# Fitting a nanobody to a fungal stress-response barrel protein

A protein surface that mixes polar side chains, exposed backbone and small nonpolar patches poses an awkward problem. A binder has to displace water from it, and every polar group it buries needs a new partner. The site studied here, on a stress-response A/B barrel domain-containing protein from Kickxellaceae, presented that problem to a nanobody.

Target sequence: MSAAAKPFVHIVLLAVKPSAPAALVAEVERELNALAQHIPCVLSARCGRTVTQRGRQYTHGLVVELQARDQLQAYADHPAHQAVLAKIAQITGEPSLAIDF

Starting nanobody: EVQVVESGGGLVQPGGSLRLSCAASGFSLSRPGSKVAWYRQAPGNQHERVAIITLEGSTDYRDSVKGRFTISRDNAKNTGYLQMNSLKSEDTAVYYCATIWVGPRGPSEREFYWGQGTQVTVSS

Folding the sequences together gives this model.
Amino acid sequence: MSAAAKPFVHIVLLAVKPSAPAALVAEVERELNALAQHIPCVLSARCGRTVTQRGRQYTHGLVVELQARDQLQAYADHPAHQAVLAKIAQITGEPSLAIDF
Amino acid sequence: EVQVVESGGGLVQPGGSLRLSCAASGFSLSRPGSKVAWYRQAPGNQHERVAIITLEGSTDYRDSVKGRFTISRDNAKNTGYLQMNSLKSEDTAVYYCATIWVGPRGPSEREFYWGQGTQVTVSS
Repeated sequence: MSAAAKPFVHIVLLAVKPSAPAALVAEVERELNALAQHIPCVLSARCGRTVTQRGRQYTHGLVVELQARDQLQAYADHPAHQAVLAKIAQITGEPSLAIDF
Repeated sequence: EVQVVESGGGLVQPGGSLRLSCAASGFSLSRPGSKVAWYRQAPGNQHERVAIITLEGSTDYRDSVKGRFTISRDNAKNTGYLQMNSLKSEDTAVYYCATIWVGPRGPSEREFYWGQGTQVTVSS
């Protein structure tokens, strides 16, 4: 499957609070990196902490590739995604930023 | 050595049914992060994913087959299945089973294996 159609890209920037427990932040990072194992429409997912100072208040980036745009709702509603969203709400104090293309 | 062998294809009339099987060896369908997918390719077209199922049983289907096709897996038999009902001439293609492993640490941890395919022909 080397010449796949152009995937739909979902990018999220997270503003993790300085006060967030380190263990919970690590758990969220692990779960975001594992989304492709659990969610059938996810082709790939990668979460990482910023290594530069150019991200303003945002500490983490998430890049998710989906098979197609019409799968964004299925991704959003999937239990694995919902479970990690609940944890993200505990470690962030302001809205995440999302860009899709 | 990983092997994936598809079977169950054939000639069927419109409205008919077929059940495809996907026997894997050298790869465990019980492995965390494993998925089974079915792809198809008609002459002159690109490969398209028809259905995919995770170890936990979450599924996704191409819109054109939703409600007609059902993907399943029997991990004890290391076998995947595609039940195809209400077949149409547009479903004519070579069908390929893929066994896929996705690791927990990001996109660099992937394995993908597929077989030689099985022909499905829907014709009156």

Every structure and binding verdict here came from computation, not experiment. Each trial made one swap in the parent, the best design up to that point. Residues are numbered sequentially along each chain, without an antibody numbering scheme.

Trial 1. G106L put a leucine in CDR3, where glycine had grazed the target's Asn33 and Ala45. The swap was predicted to destabilize the complex. No reliable pose emerged, perhaps because the loop needed glycine's flexibility or small size.

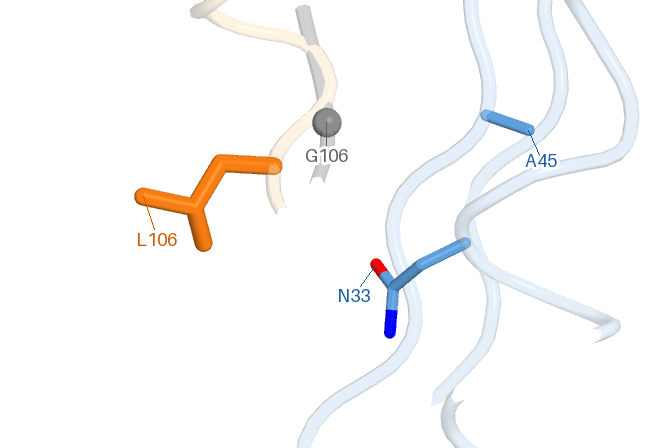
G106L near target Asn33 and Ala45, with the old residue in gray, the new one in orange and the target's residues in blue. Throughout, dashed lines are the polar contacts of just the one model drawn; the text counts only contacts that most of the models share.

Trial 2. D60R reversed the charge of a CDR2 aspartate that rested on target Pro40 and hydrogen-bonded to Gln71. The prediction was a less stable complex. The variant could not be placed with confidence, and arginine's long, charged side chain may have been hard to accommodate.

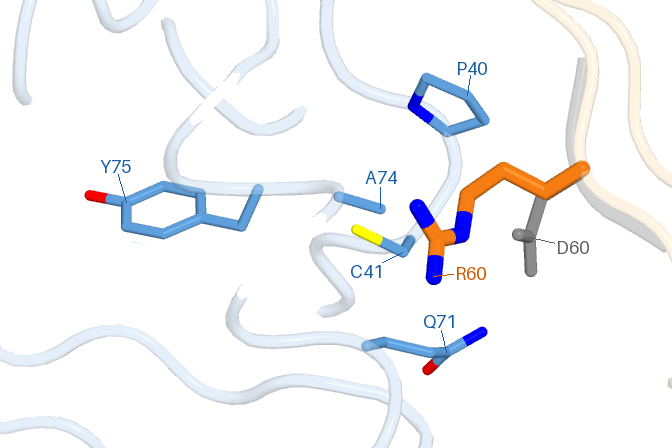
D60R laid onto the parent's pose, with target Pro40, Cys41, Gln71, Ala74 and Tyr75.

Trial 3. G103D replaced a CDR3 glycine that lightly brushed target Gln37. It was predicted to destabilize the complex. With no dependable pose to inspect, one guess is that a side chain disturbed the loop's shape.

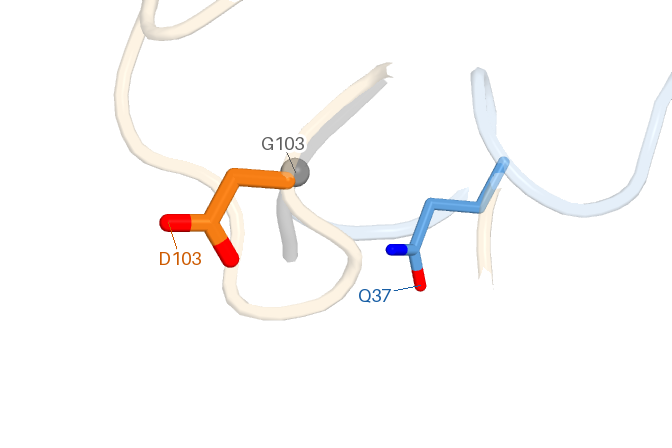
G103D laid onto the parent's pose, beside target Gln37.

Trial 4. R110N shortened and neutralized a CDR3 arginine in marginal contact with target Leu43. Computed stability fell. The variant's placement was uncertain, and so faint an original contact did not explain the loss.

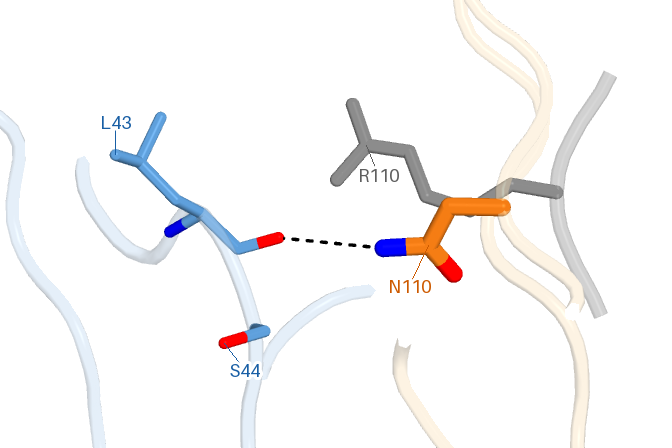
R110N beside target Leu43 and Ser44.

Trial 5. D60L exchanged the aspartate touching target Pro40 and Gln71 for a nonpolar residue of similar shape. This was predicted to stabilize the complex, and the variant became the parent. Leu60 gave up the hydrogen bond but packed against target Pro40, Cys41 and Gln71. The proline and cysteine probably made better neighbors for a hydrocarbon than for a charge.

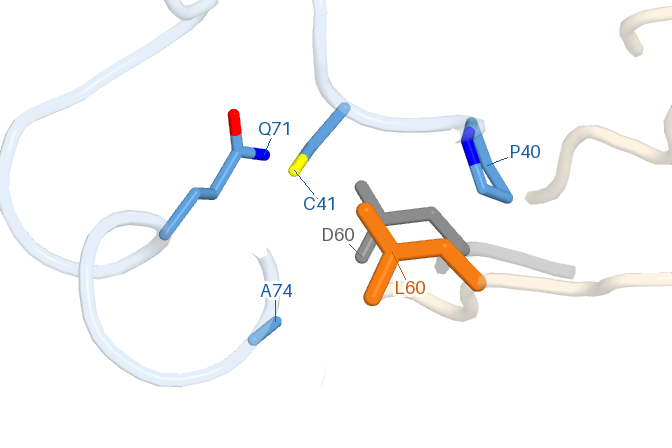
D60L among target Pro40, Cys41, Gln71 and Ala74.

Trial 6. F112E put glutamate in place of a CDR3 phenylalanine that lay against target Met1. The modelled complex became more stable, and the swap was kept. Glu112 made no consistent contact with the target, so the contacts left the gain unexplained.

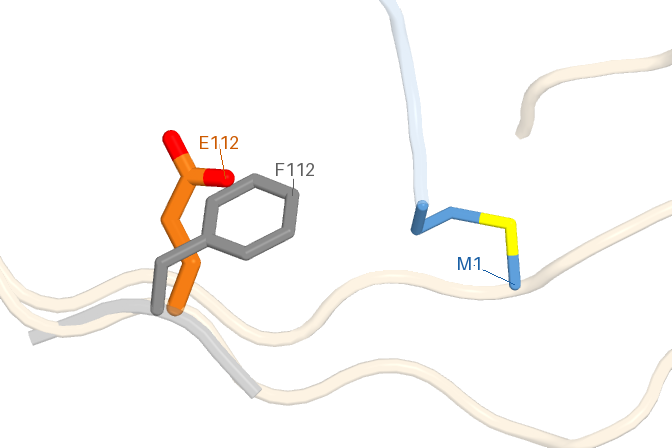
F112E near target Met1.

Trial 7. I52L moved the branch point of a CDR2 side chain resting on target Pro40. It was predicted to destabilize the complex. Leu52 still met the proline, but binder Lys35 lost hydrogen bonds to the backbone of target Ile39 and Val42 while gaining contact with Gln37. Binder Leu60 also left target Gln71. A small change in shape may have unsettled the neighboring contacts.

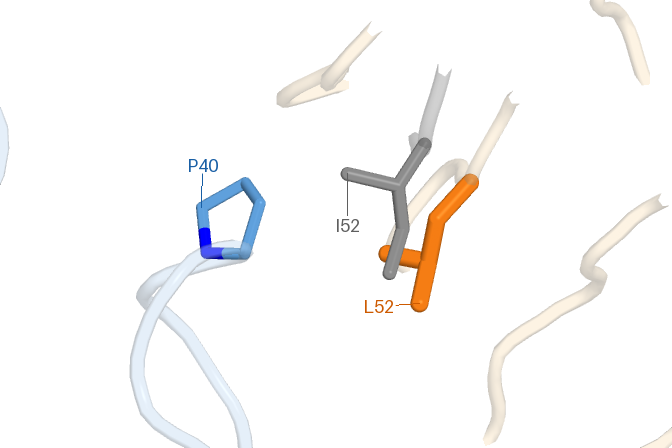
I52L beside target Pro40.

Trial 8. E56I replaced the CDR2 glutamate that hydrogen-bonded to target His38. Predicted stability dropped sharply, and no convincing pose remained. Isoleucine's side chain cannot form that bond, which suggests the histidine needed a polar partner.

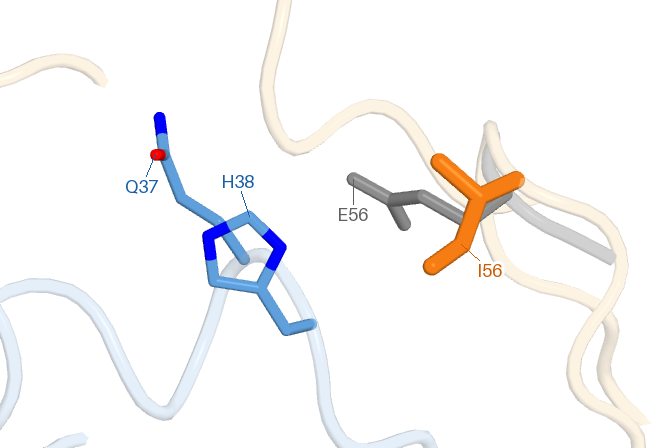
E56I laid onto the parent's pose, with target Gln37 and His38.

Trial 9. R105S trimmed a CDR3 arginine that only skimmed target Asn33. Predicted stability was essentially unchanged, and the parent stayed. Serine skimmed the same residue, while binder Tyr39 picked up contact with target Ala3. Arginine's length and charge apparently mattered little here.

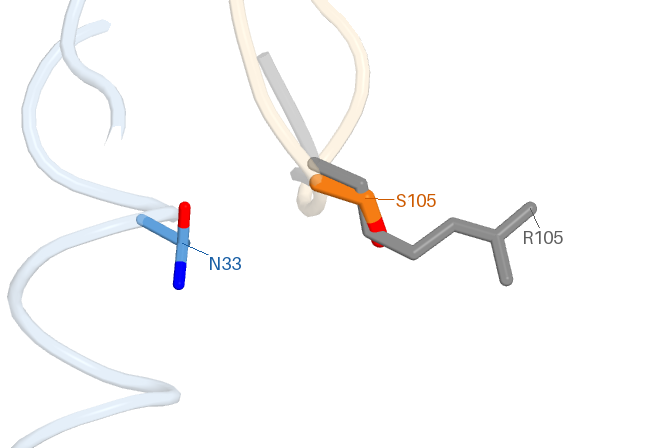
R105S near target Asn33.

Trial 10. V102T introduced a hydroxyl at a CDR3 valine that packed against target Ala36 and Gln37 and hydrogen-bonded to Gln37 through its own backbone. The swap was predicted to destabilize the complex. Thr102 kept Ala36 and bonded to the backbone of target Leu43, but lost Gln37. Binder Lys35 and Tyr39 gained bonds to the target's backbone, whereas binder Pro104 and Leu60 lost their packing on target Gln37 and Gln71, respectively. The new hydrogen bonds seemingly did not repay those losses.

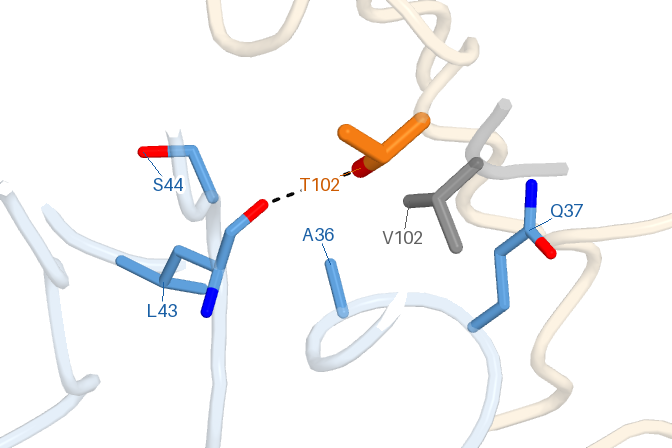
V102T with target Ala36, Gln37, Leu43 and Ser44.

Trial 11. P32L replaced a CDR1 proline in glancing contact with target Gln37. Predicted to stabilize the complex, it was carried forward. Leu32 only brushed target Gln37 and His38, too little to account for the gain, though removing proline's ring may have let the loop relax.

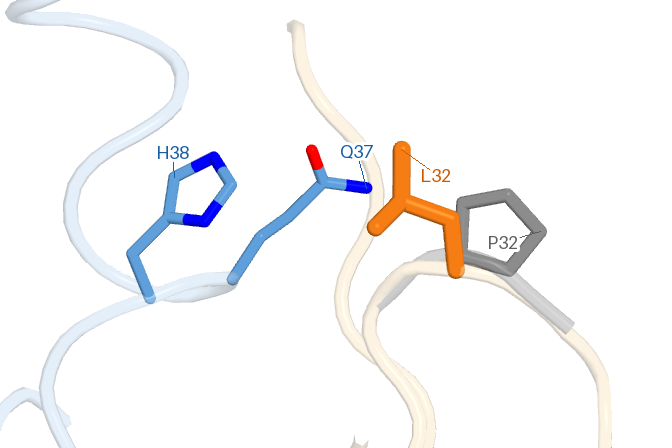
P32L near target Gln37 and His38.

Trial 12. G103S added a small side chain to the glycine that now grazed target Asn33 and Gln37. The computed complex was less stable. Serine kept the same faint contacts, and binder Leu60 gained packing on target Pro40. Since aspartate had also fared poorly, the loop may have relied on backbone angles that favor glycine.

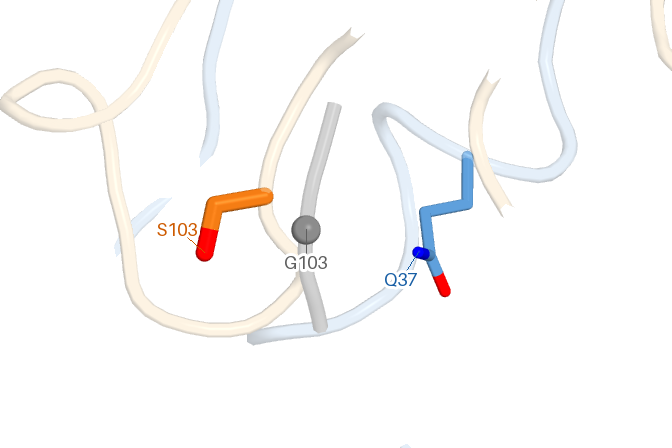
G103S beside target Gln37.

Trial 13. R105L substituted leucine for the arginine skimming target Asn33. It was predicted to destabilize the complex, although the contacts did not change. Serine had been tolerated, so this position may simply have preferred a polar residue.

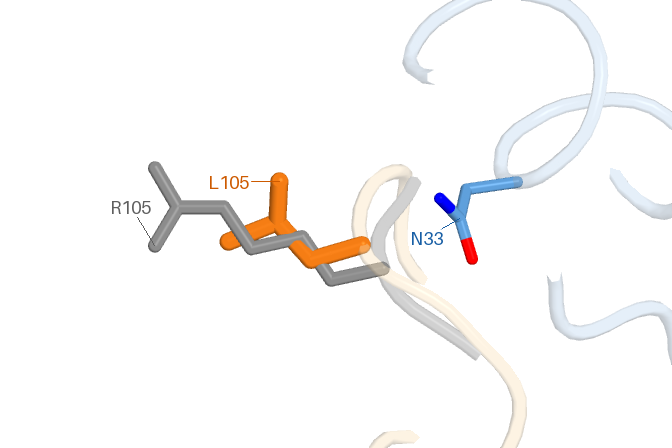
R105L near target Asn33.

Trial 14. T54W placed tryptophan where a CDR2 threonine sat against target Pro40. The prediction was strong destabilization, with no trustworthy pose. The large ring system probably could not fit the space beside the proline.

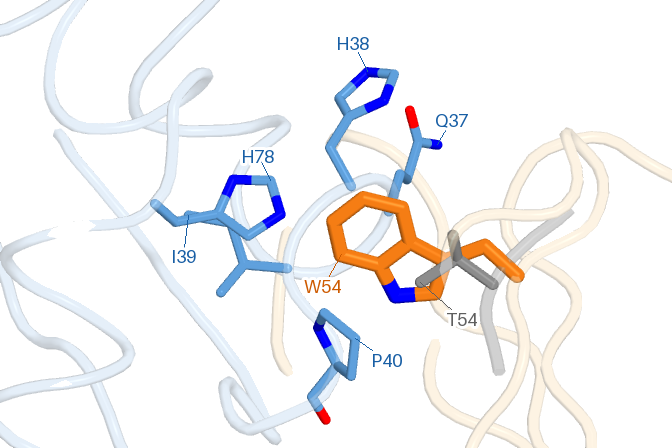
T54W with target Gln37, His38, Ile39, Pro40 and His78.

Trial 15. S58N lengthened a CDR2 serine that touched target Pro40 and hydrogen-bonded to His78. Modelled stability declined. Asn58 stayed on the proline but bonded to the backbone of target His38 instead of to His78, apparently a poor exchange.

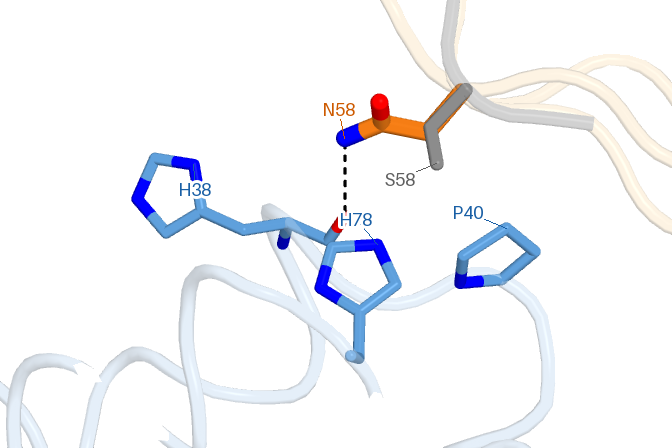
S58N among target His38, Pro40 and His78.

Trial 16. L60E put a negative charge where leucine lay against target Cys41 and Gln71 in this parent. The swap was predicted to destabilize the complex. Glu60 contacted target Pro40 and Cys41, and binder Pro107 reached target Ser44. Leucine had now outranked three charged residues, consistent with a cost for stripping water from a charge here.

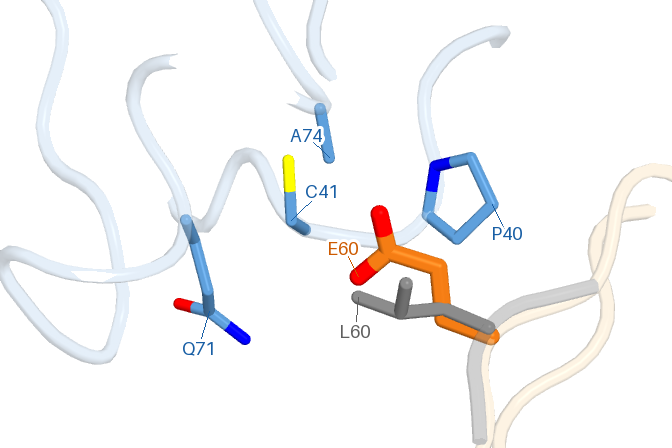
L60E among target Pro40, Cys41, Gln71 and Ala74.

Trial 17. S58I gave a branched, nonpolar side chain to the position where serine met target Pro40 and His78. It was predicted to destabilize the complex severely, and the pose became uncertain. Added bulk and the missing hydroxyl probably both contributed.

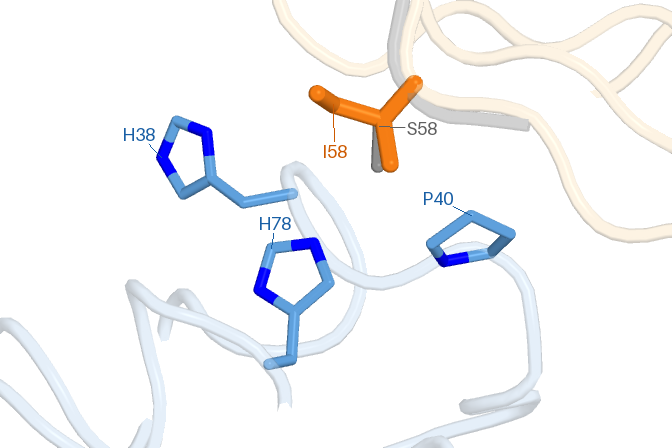
S58I with target His38, Pro40 and His78.

Trial 18. P104T replaced a CDR3 proline that leaned on target Gln37. This was predicted to stabilize the complex greatly, and the swap was kept. Thr104 packed against target Asn33 and Ala34, and binder Gly106 formed a backbone-to-backbone hydrogen bond with target Ala45. Binder Tyr39 bonded to target Gln67, binder Leu60 traded target Gln71 for Pro40, and binder Pro107 left target Arg46. Releasing proline's constraint may have let CDR3 settle differently against the target's helix and strand.

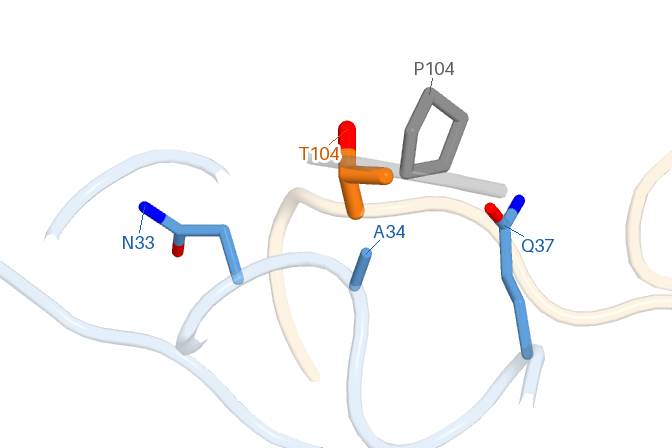
P104T beside target Asn33, Ala34 and Gln37.

The best design combined P32L, D60L, P104T and F112E, and its confidently modelled complex was predicted to be far more stable than the starting one.

Final nanobody: EVQVVESGGGLVQPGGSLRLSCAASGFSLSRLGSKVAWYRQAPGNQHERVAIITLEGSTLYRDSVKGRFTISRDNAKNTGYLQMNSLKSEDTAVYYCATIWVGTRGPSEREEYWGQGTQVTVSS

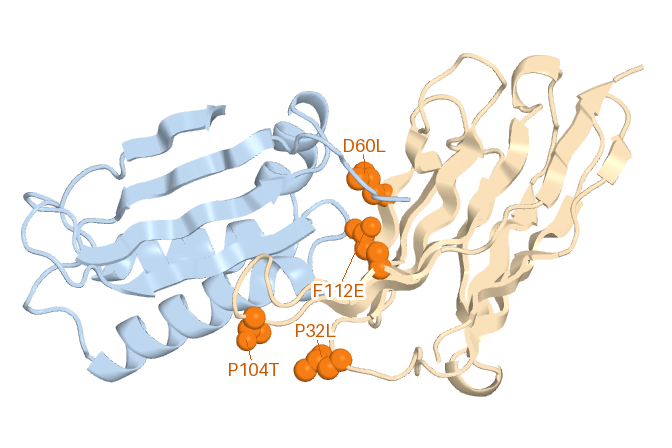
The final complex, with the target in pale blue, the binder in pale orange and side chains that differ from the start as orange spheres.

For this target, the predictions favored a CDR2 fitted closely around the target's Pro40. The binder supplied nonpolar Ile52 and Leu60 and compact Thr54 and Ser58, with Glu56 and Ser58 hydrogen-bonding to target His38 and His78, respectively. In CDR3, they favored valine at 102 against target Ala36 and Gln37, threonine at 104 against Asn33 and Ala34, and glycines at 103 and 106.

Polar contacts completed the final model. Binder Lys35 bonded to the backbone in and beside the target's Pro40 loop, binder Arg110 to the backbone of target Leu43, and framework Tyr39 and Arg49 to target Gln67. Framework His47, Tyr96 and Trp114 gathered around target Met1. Of these binder positions, only 110 was varied, and arginine was preferred to asparagine.

The predictions argued against bulk at binder positions 54 and 58, charge at 60, nonpolar replacements at 56 and 105, and even the conservative swaps I52L and V102T. Overall, they favored snug packing around the target's proline, polar partners for the nearby histidines, and a CDR3 able to lie along the neighboring helix and strand.